Editing a nanobody against a winged helix-turn-helix regulator

The target is a bacterial winged helix-turn-helix transcriptional regulator: MALRVVFPTKSSGAADRCAREILETVPLVMRVVRAEMRRQGALVVSVPQFRALAFVERHPGVSLAGVAEHLGVTAPTASTIVDRLVRRGLVGRVPDPEERRRVVLSLTPAGGRLFARLRARARRQVATRLEGASAADLRKVTAALAVLDRLFREEARVIG

The starting binder is a nanobody, numbered sequentially along its chain: QVQLQESGGGLVQAGGSLRVSCAASGRPLSVYIAAWFRQAPGKEREFLAAMGGYTNTDYGDSVRGRFTISRDYAKNSVDLQLDGLRPEDTAVYYCAAGRGGYRRGRERSYTYWGQGTQVTVSS

The site centers on the target's helical Glu57 and Arg58 and the following loop at His59 and Pro60. Around them lie strands carrying Val94 and Leu107, a loop at Asp96 and Pro97, and helices bearing Gly112 to Arg119 and Asp149 to Glu154. All structures and binding effects here are computed, with nothing measured by experiment. Each variant is made from the working design, the best so far, and compared with it.

The binder's CDR3 residues Gly101, Gly105 and Arg108 make no steady target contact. What would you anticipate from Gly101Pro, Gly105Ser and Arg108Gly together? Essentially no change in predicted binding, so the working design stays. Pro101 grazes the target's Val158, the other two remain free, and binder Arg27 gains a hydrogen bond to the backbone of target Pro97. Little seems to be traded either way.

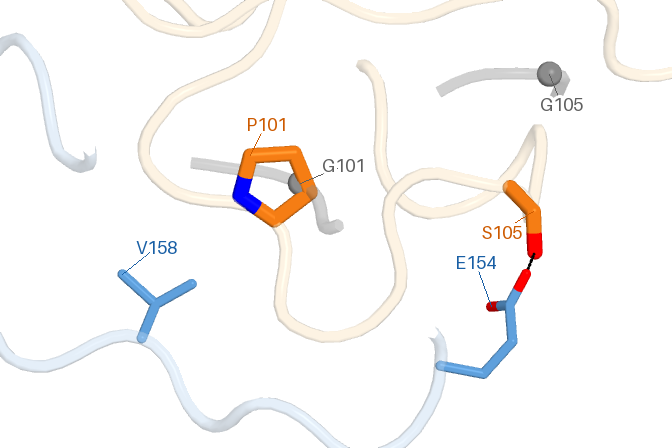
Gly101Pro and Gly105Ser are shown with target Glu154 and Val158, with old side chains gray, new ones orange and target residues blue. Only one of the repeated predictions is pictured each time, with dashes for its possible hydrogen bonds; a bond that most other predictions lack is treated as absent in the text.

In CDR2, the binder's Gly53 makes a backbone-to-backbone hydrogen bond with target Glu57. Does the binder attach better after Gly53Asn? No, it is predicted to attach far less well, with no reliable placement on the target. This close backbone approach may depend on glycine's small size or flexibility.

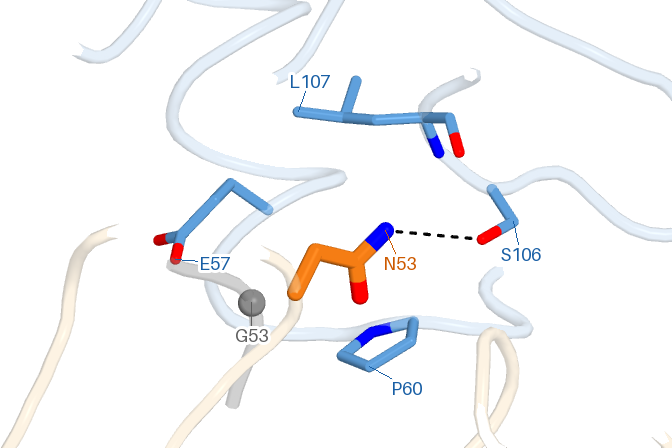
Gly53Asn is shown with target Glu57, Pro60, Ser106 and Leu107.

The binder's Val31, in CDR1, rests against target Val94. How does a Val31Glu variant compare? It is predicted to bind much more weakly and finds no convincing position. A carboxylate probably pays heavily for giving up water beside this nonpolar strand residue.

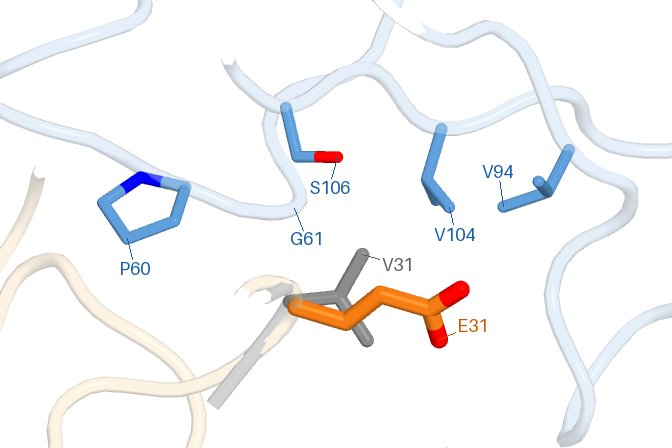
Val31Glu is shown with target Pro60, Val94 and Val104.

The binder's Ser30, in CDR1, brushes target Pro60, Ser106 and Leu107, while Arg99 in CDR3 forms a salt bridge with target Asp96. Do Ser30Gly and Arg99Lys affect binding? They seem to: predicted binding weakens, and the placement becomes uncertain. Lysine keeps the charge but lacks arginine's broad hydrogen-bonding head, which may matter, though Gly30 could also be responsible.

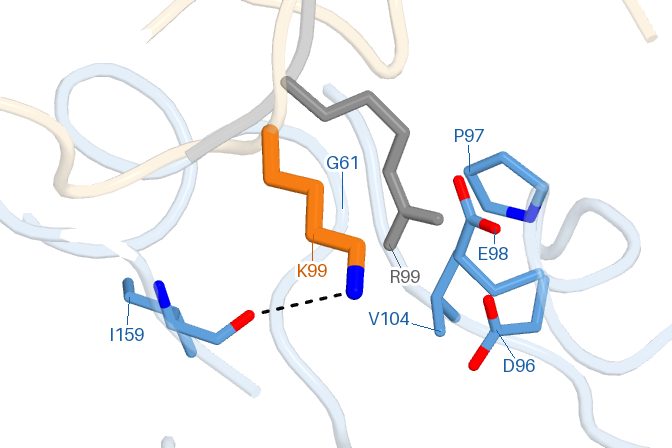
Arg99Lys is shown with target Asp96, Pro97 and Glu98.

The binder's Tyr54 hydrogen-bonds through its backbone to target Glu57 and lies against Gly112. Its Arg99 pairs with target Asp96, and its Tyr102 leans on target His59. Are Tyr54Arg, Arg99Glu and Tyr102Leu likely to reinforce the interaction? No, they are predicted to undermine it severely, leaving no dependable complex. Glu99 would face a like charge, a plausible cause that cannot be separated from the other edits.

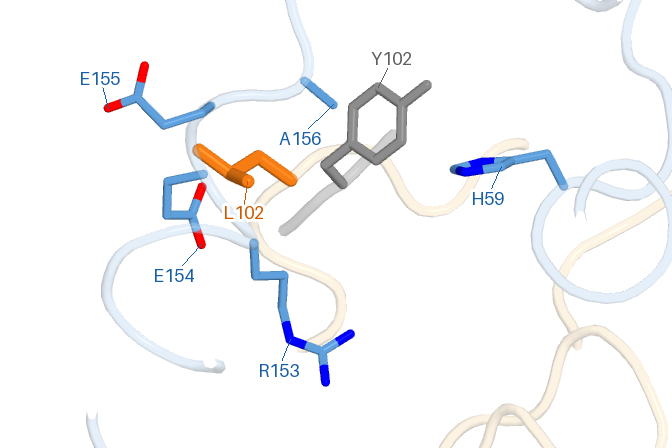
Tyr102Leu is shown with target His59, Arg153 and Glu154.

The binder's Gly53 and Tyr54 both hold target Glu57 through their backbones. What would you expect from Gly53Tyr with Tyr54Trp? A steep predicted decline, without a credible docking. Two enlarged residues may crowd CDR2 away from the target.

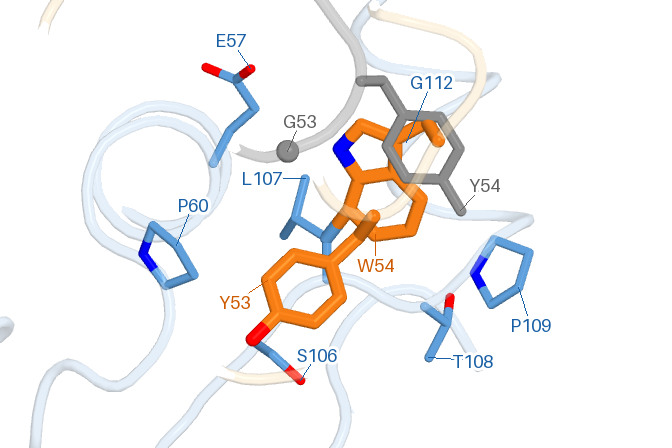
Gly53Tyr and Tyr54Trp are shown with target Glu57, Pro60, Leu107 and Gly112.

Take those same two binder residues, along with Ser30 and its light touch on the target's Pro60, Ser106 and Leu107. Does the binder attach better after Ser30Asp, Gly53Ser and Tyr54Phe? No, predicted attachment is far poorer, and no position is trustworthy. Losing Gly53 is a suspect again, but the new charge or missing hydroxyl could contribute.

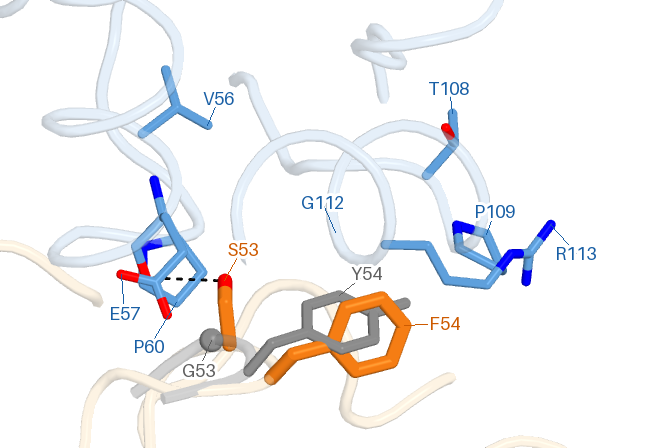
Gly53Ser and Tyr54Phe are shown with target Glu57, Pro60 and Gly112.

The binder's Thr55, in CDR2, bonds to target Glu57 through its backbone and also hydrogen-bonds to Glu57 and Arg119. How does Thr55Tyr compare? It is predicted to bind about as the working design does, and is not kept. The backbone bond survives, while packing on target Ala116 replaces the other bonds. Threonine's polar contacts therefore look exchangeable.

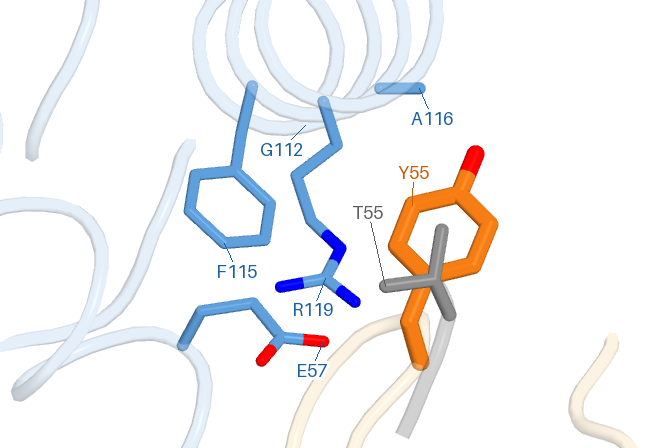
Thr55Tyr is shown with target Glu57, Ala116 and Arg119.

The binder's Tyr32, in CDR1, skims target Pro60 and Pro97, and Arg103 in CDR3 packs and pairs with target Glu154. Do Tyr32Ile and Arg103Tyr affect binding? They seem to: predicted binding weakens sharply, with no settled placement. Removing a salt bridge is a reasonable explanation, although neither edit is tested alone.

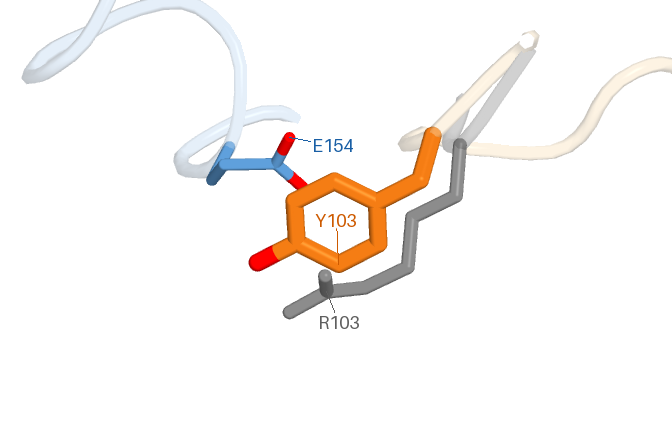
Arg103Tyr is shown with target Glu154.

The binder's Tyr54 still meets target Glu57 and Gly112, and its Arg99 still meets Asp96. Would Tyr54Val with Arg99Lys reinforce the interaction? No, it is predicted to be undermined, and the arrangement is uncertain. Both variants containing Lys99 decline, which hints at a preference for arginine without isolating it.

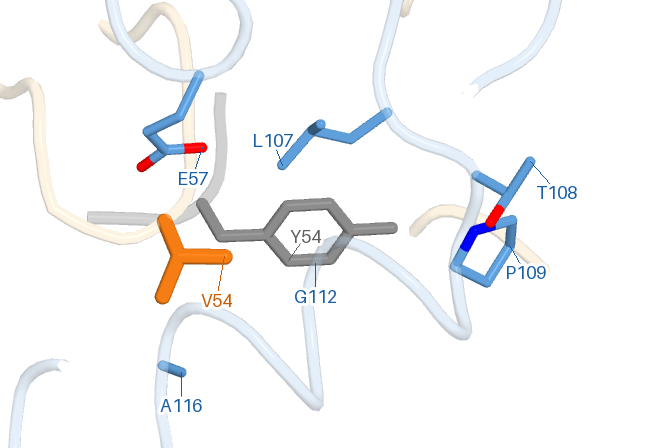
Tyr54Val is shown with target Glu57, Leu107 and Gly112.

The binder's Gly105 has no steady partner on the target. What would you anticipate from Gly105Arg? A predicted improvement, and this becomes the working design. Arg105 forms salt bridges with target Asp149 and Glu154, apparently outweighing the like charge of nearby Arg153. Its length and charge probably offer what the earlier serine could not. Binder Thr55 also settles against target Ala116.

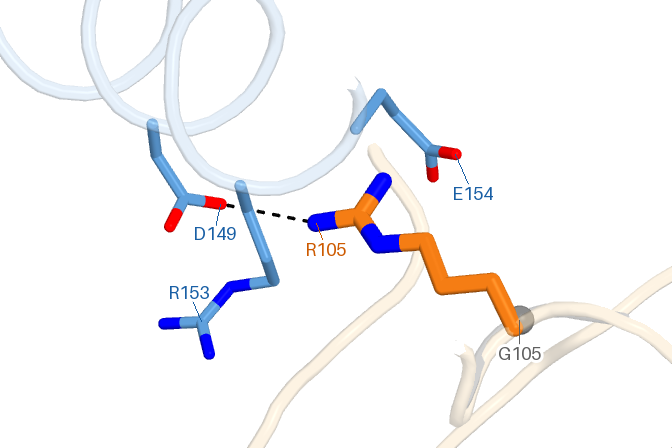
Gly105Arg is shown with target Asp149, Arg153 and Glu154.

Now the binder's Thr55 touches target Glu57 and Ala116, its Asn56 bonds to Glu57 and packs on Glu57 and Arg58, and its Gly101 grazes His59. Does it attach better after Thr55Val, Asn56Met and Gly101Tyr? Yes, it is predicted to, and all three are carried forward. Positions 55 and 56 keep their backbone bonds to Glu57. Val55 reaches target Phe115, Ala116 and Arg119, while Met56 and Tyr101 both lie against target Arg58. Added nonpolar packing may compensate for the loss of binder Asp58's salt bridge to target Arg153, though no single edit can be credited.

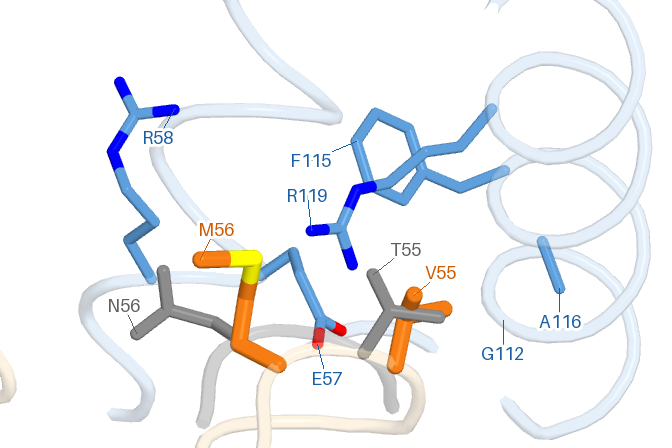
Thr55Val and Asn56Met are shown with target Glu57, Arg58, Phe115, Ala116 and Arg119.

Besides its backbone bond to target Glu57, the binder's Tyr54 now covers Leu107 through Pro109 and Gly112. Binder Tyr102 hydrogen-bonds to target Arg58 and packs on Arg58 and His59. How does a variant with Tyr54Thr and Tyr102Trp compare? It is predicted to bind much more tightly and becomes the working design. Thr54 adds a hydrogen bond to Glu57 while retaining the backbone bond, Leu107 and Gly112. Trp102 packs on Arg58 and bonds to it backbone to backbone. Binder Met56 shifts onto target Phe115 and Arg119, and binder Arg99 gains a bond to the backbone of target Gly61. The pair may seat both loops better, but their shares are unknown.

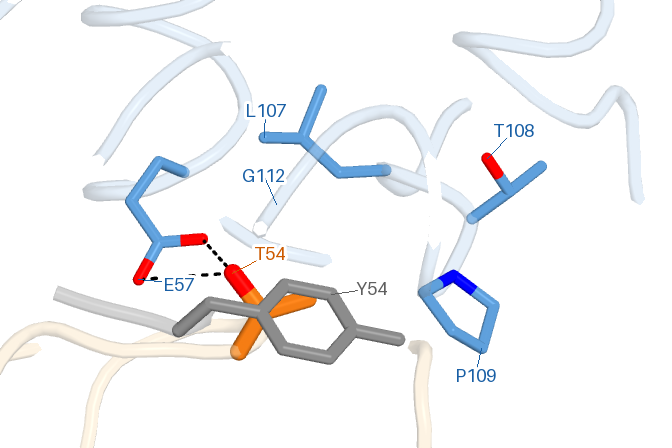
Tyr54Thr is shown with target Glu57, Leu107 and Gly112.

The binder's Gly100, in CDR3, lightly touches target Arg58, His59, Pro60 and Val158. Does Gly100Gln affect binding? It seems to: predicted binding weakens greatly. Gln100 finds no steady partner, and binder Trp102 loses its backbone bond and packing with Arg58. Glycine may permit the loop shape that positions Trp102.

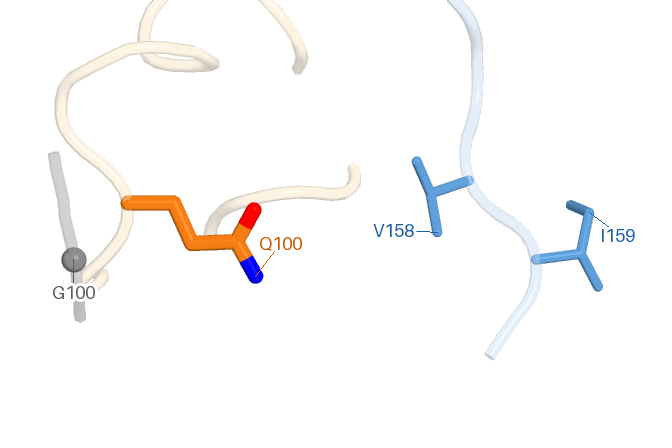
Gly100Gln is shown with target Val158 and Ile159.

Would Gly100Leu, replacing that same lightly touching glycine with a nonpolar residue, reinforce the interaction? No, it is predicted to undermine it badly. Leu100 also lacks a steady contact, and binder Trp102 again loses its backbone bond to target Arg58, now meeting His59 and Ala156. Similar results from polar and nonpolar side chains point toward loop geometry.

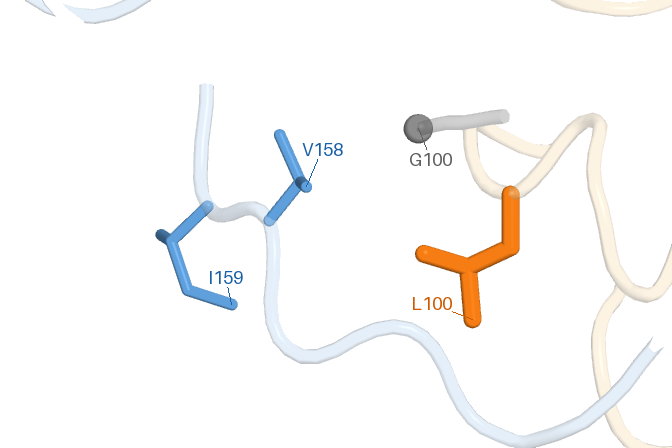
Gly100Leu is shown with target Val158 and Ile159.

The binder's Tyr32 now packs on target Pro97, and Gly53 retains its backbone bond with Glu57. What would you expect from Tyr32Ser with Gly53Ile? A large predicted decline, with no reliable complex. Serine would give up ring packing on proline, and branched isoleucine may obstruct CDR2. Either could be responsible.

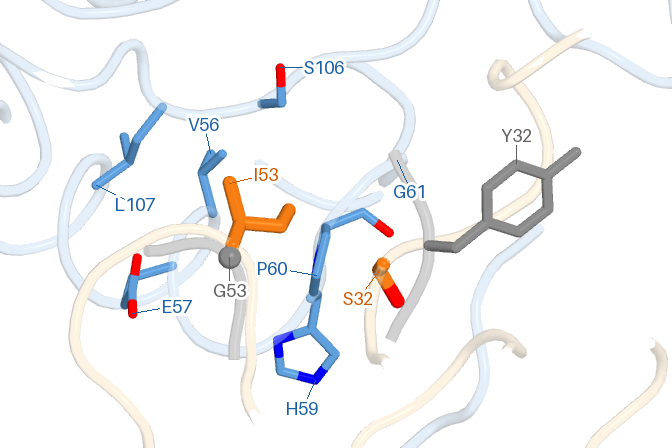
Tyr32Ser and Gly53Ile are shown with target Glu57, Pro60 and Leu107.

The binder's Tyr101 lies against target Arg58, His59 and Ala156. Does the binder attach better after Tyr101Asp? No, it is predicted to attach about as before, so tyrosine stays. Asp101 keeps only the His59 packing and approaches the like charge of target Glu154. These contacts do not explain the even result, but the ring appears dispensable.

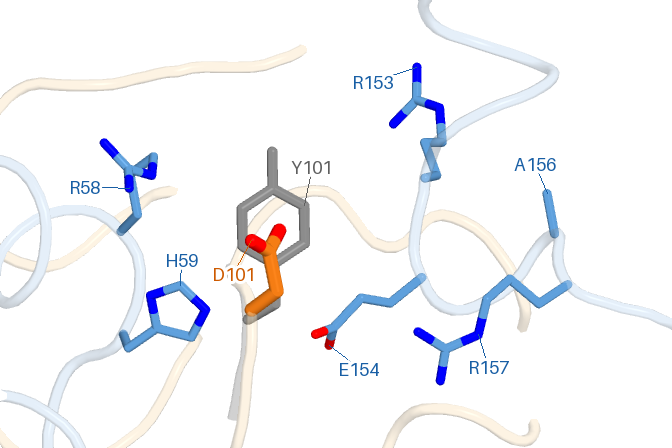
Tyr101Asp is shown with target Arg58, His59, Glu154 and Ala156.

The binder's Gly53 bonds to target Glu57, and its Gly100 skims Arg58 through Pro60 and Val158. How does Gly53Ser with Gly100Ser compare? It is predicted to bind much more weakly. Ser53 keeps the backbone bond, packs on Glu57 and Pro60, and bonds to the backbone of target Leu107, while Ser100 bonds to His59. However, binder Arg99 loses target Gly61, Asp96 and Pro97. The new bonds may come at the cost of displacing that neighbor, though which serine does so is unresolved.

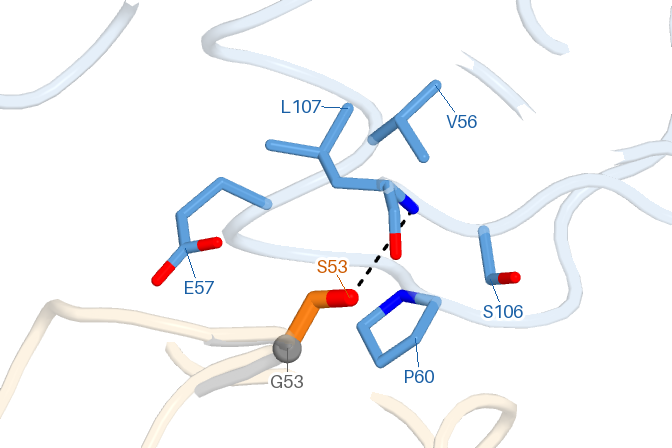
Gly53Ser is shown with target Glu57, Pro60 and Leu107.

The best design overall carries Tyr54Thr, Thr55Val, Asn56Met, Gly101Tyr, Tyr102Trp and Gly105Arg. It is predicted to bind far better than the starting nanobody, with a confidently modelled interface.

Its sequence is: QVQLQESGGGLVQAGGSLRVSCAASGRPLSVYIAAWFRQAPGKEREFLAAMGGTVMTDYGDSVRGRFTISRDYAKNSVDLQLDGLRPEDTAVYYCAAGRGYWRRRRERSYTYWGQGTQVTVSS

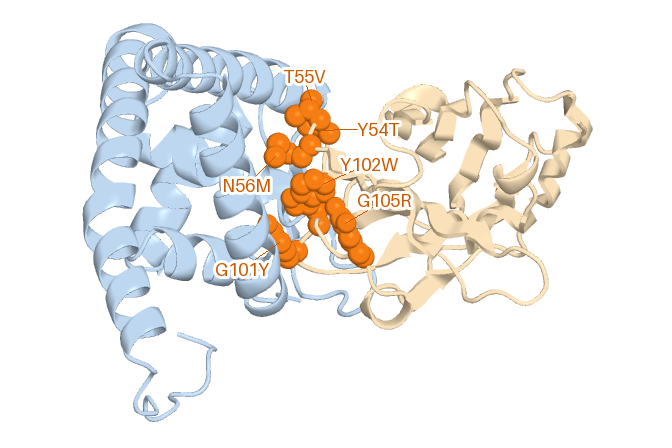
The final complex is shown with the target pale blue, the binder pale orange and side chains that differ from the start as orange spheres.

The predictions favor a binder whose CDR2 backbone, from 53 to 56, holds the target's Glu57. They favor glycine at 53 and, as parts of combined edits, a small hydrogen-bonding threonine at 54, nonpolar Val55 and Met56 against the target's Phe115 helix, and Trp102 on target Arg58. In CDR1, nonpolar Val31 suits the target's strand valines, and Tyr32 covers Pro97.

In CDR3 they favor Gly100, with Arg99 facing the target's Asp96 and Glu98, and positive charge toward the helix bearing Asp149. Arg105 helps when introduced, although in the final model binder Arg103 makes the Asp149 salt bridge and both sit near the like charge of target Arg153. Position 101 appears tolerant. The clearest things to avoid are a negative charge at 31 and side chains at 53 or 100, even ones that add contacts of their own.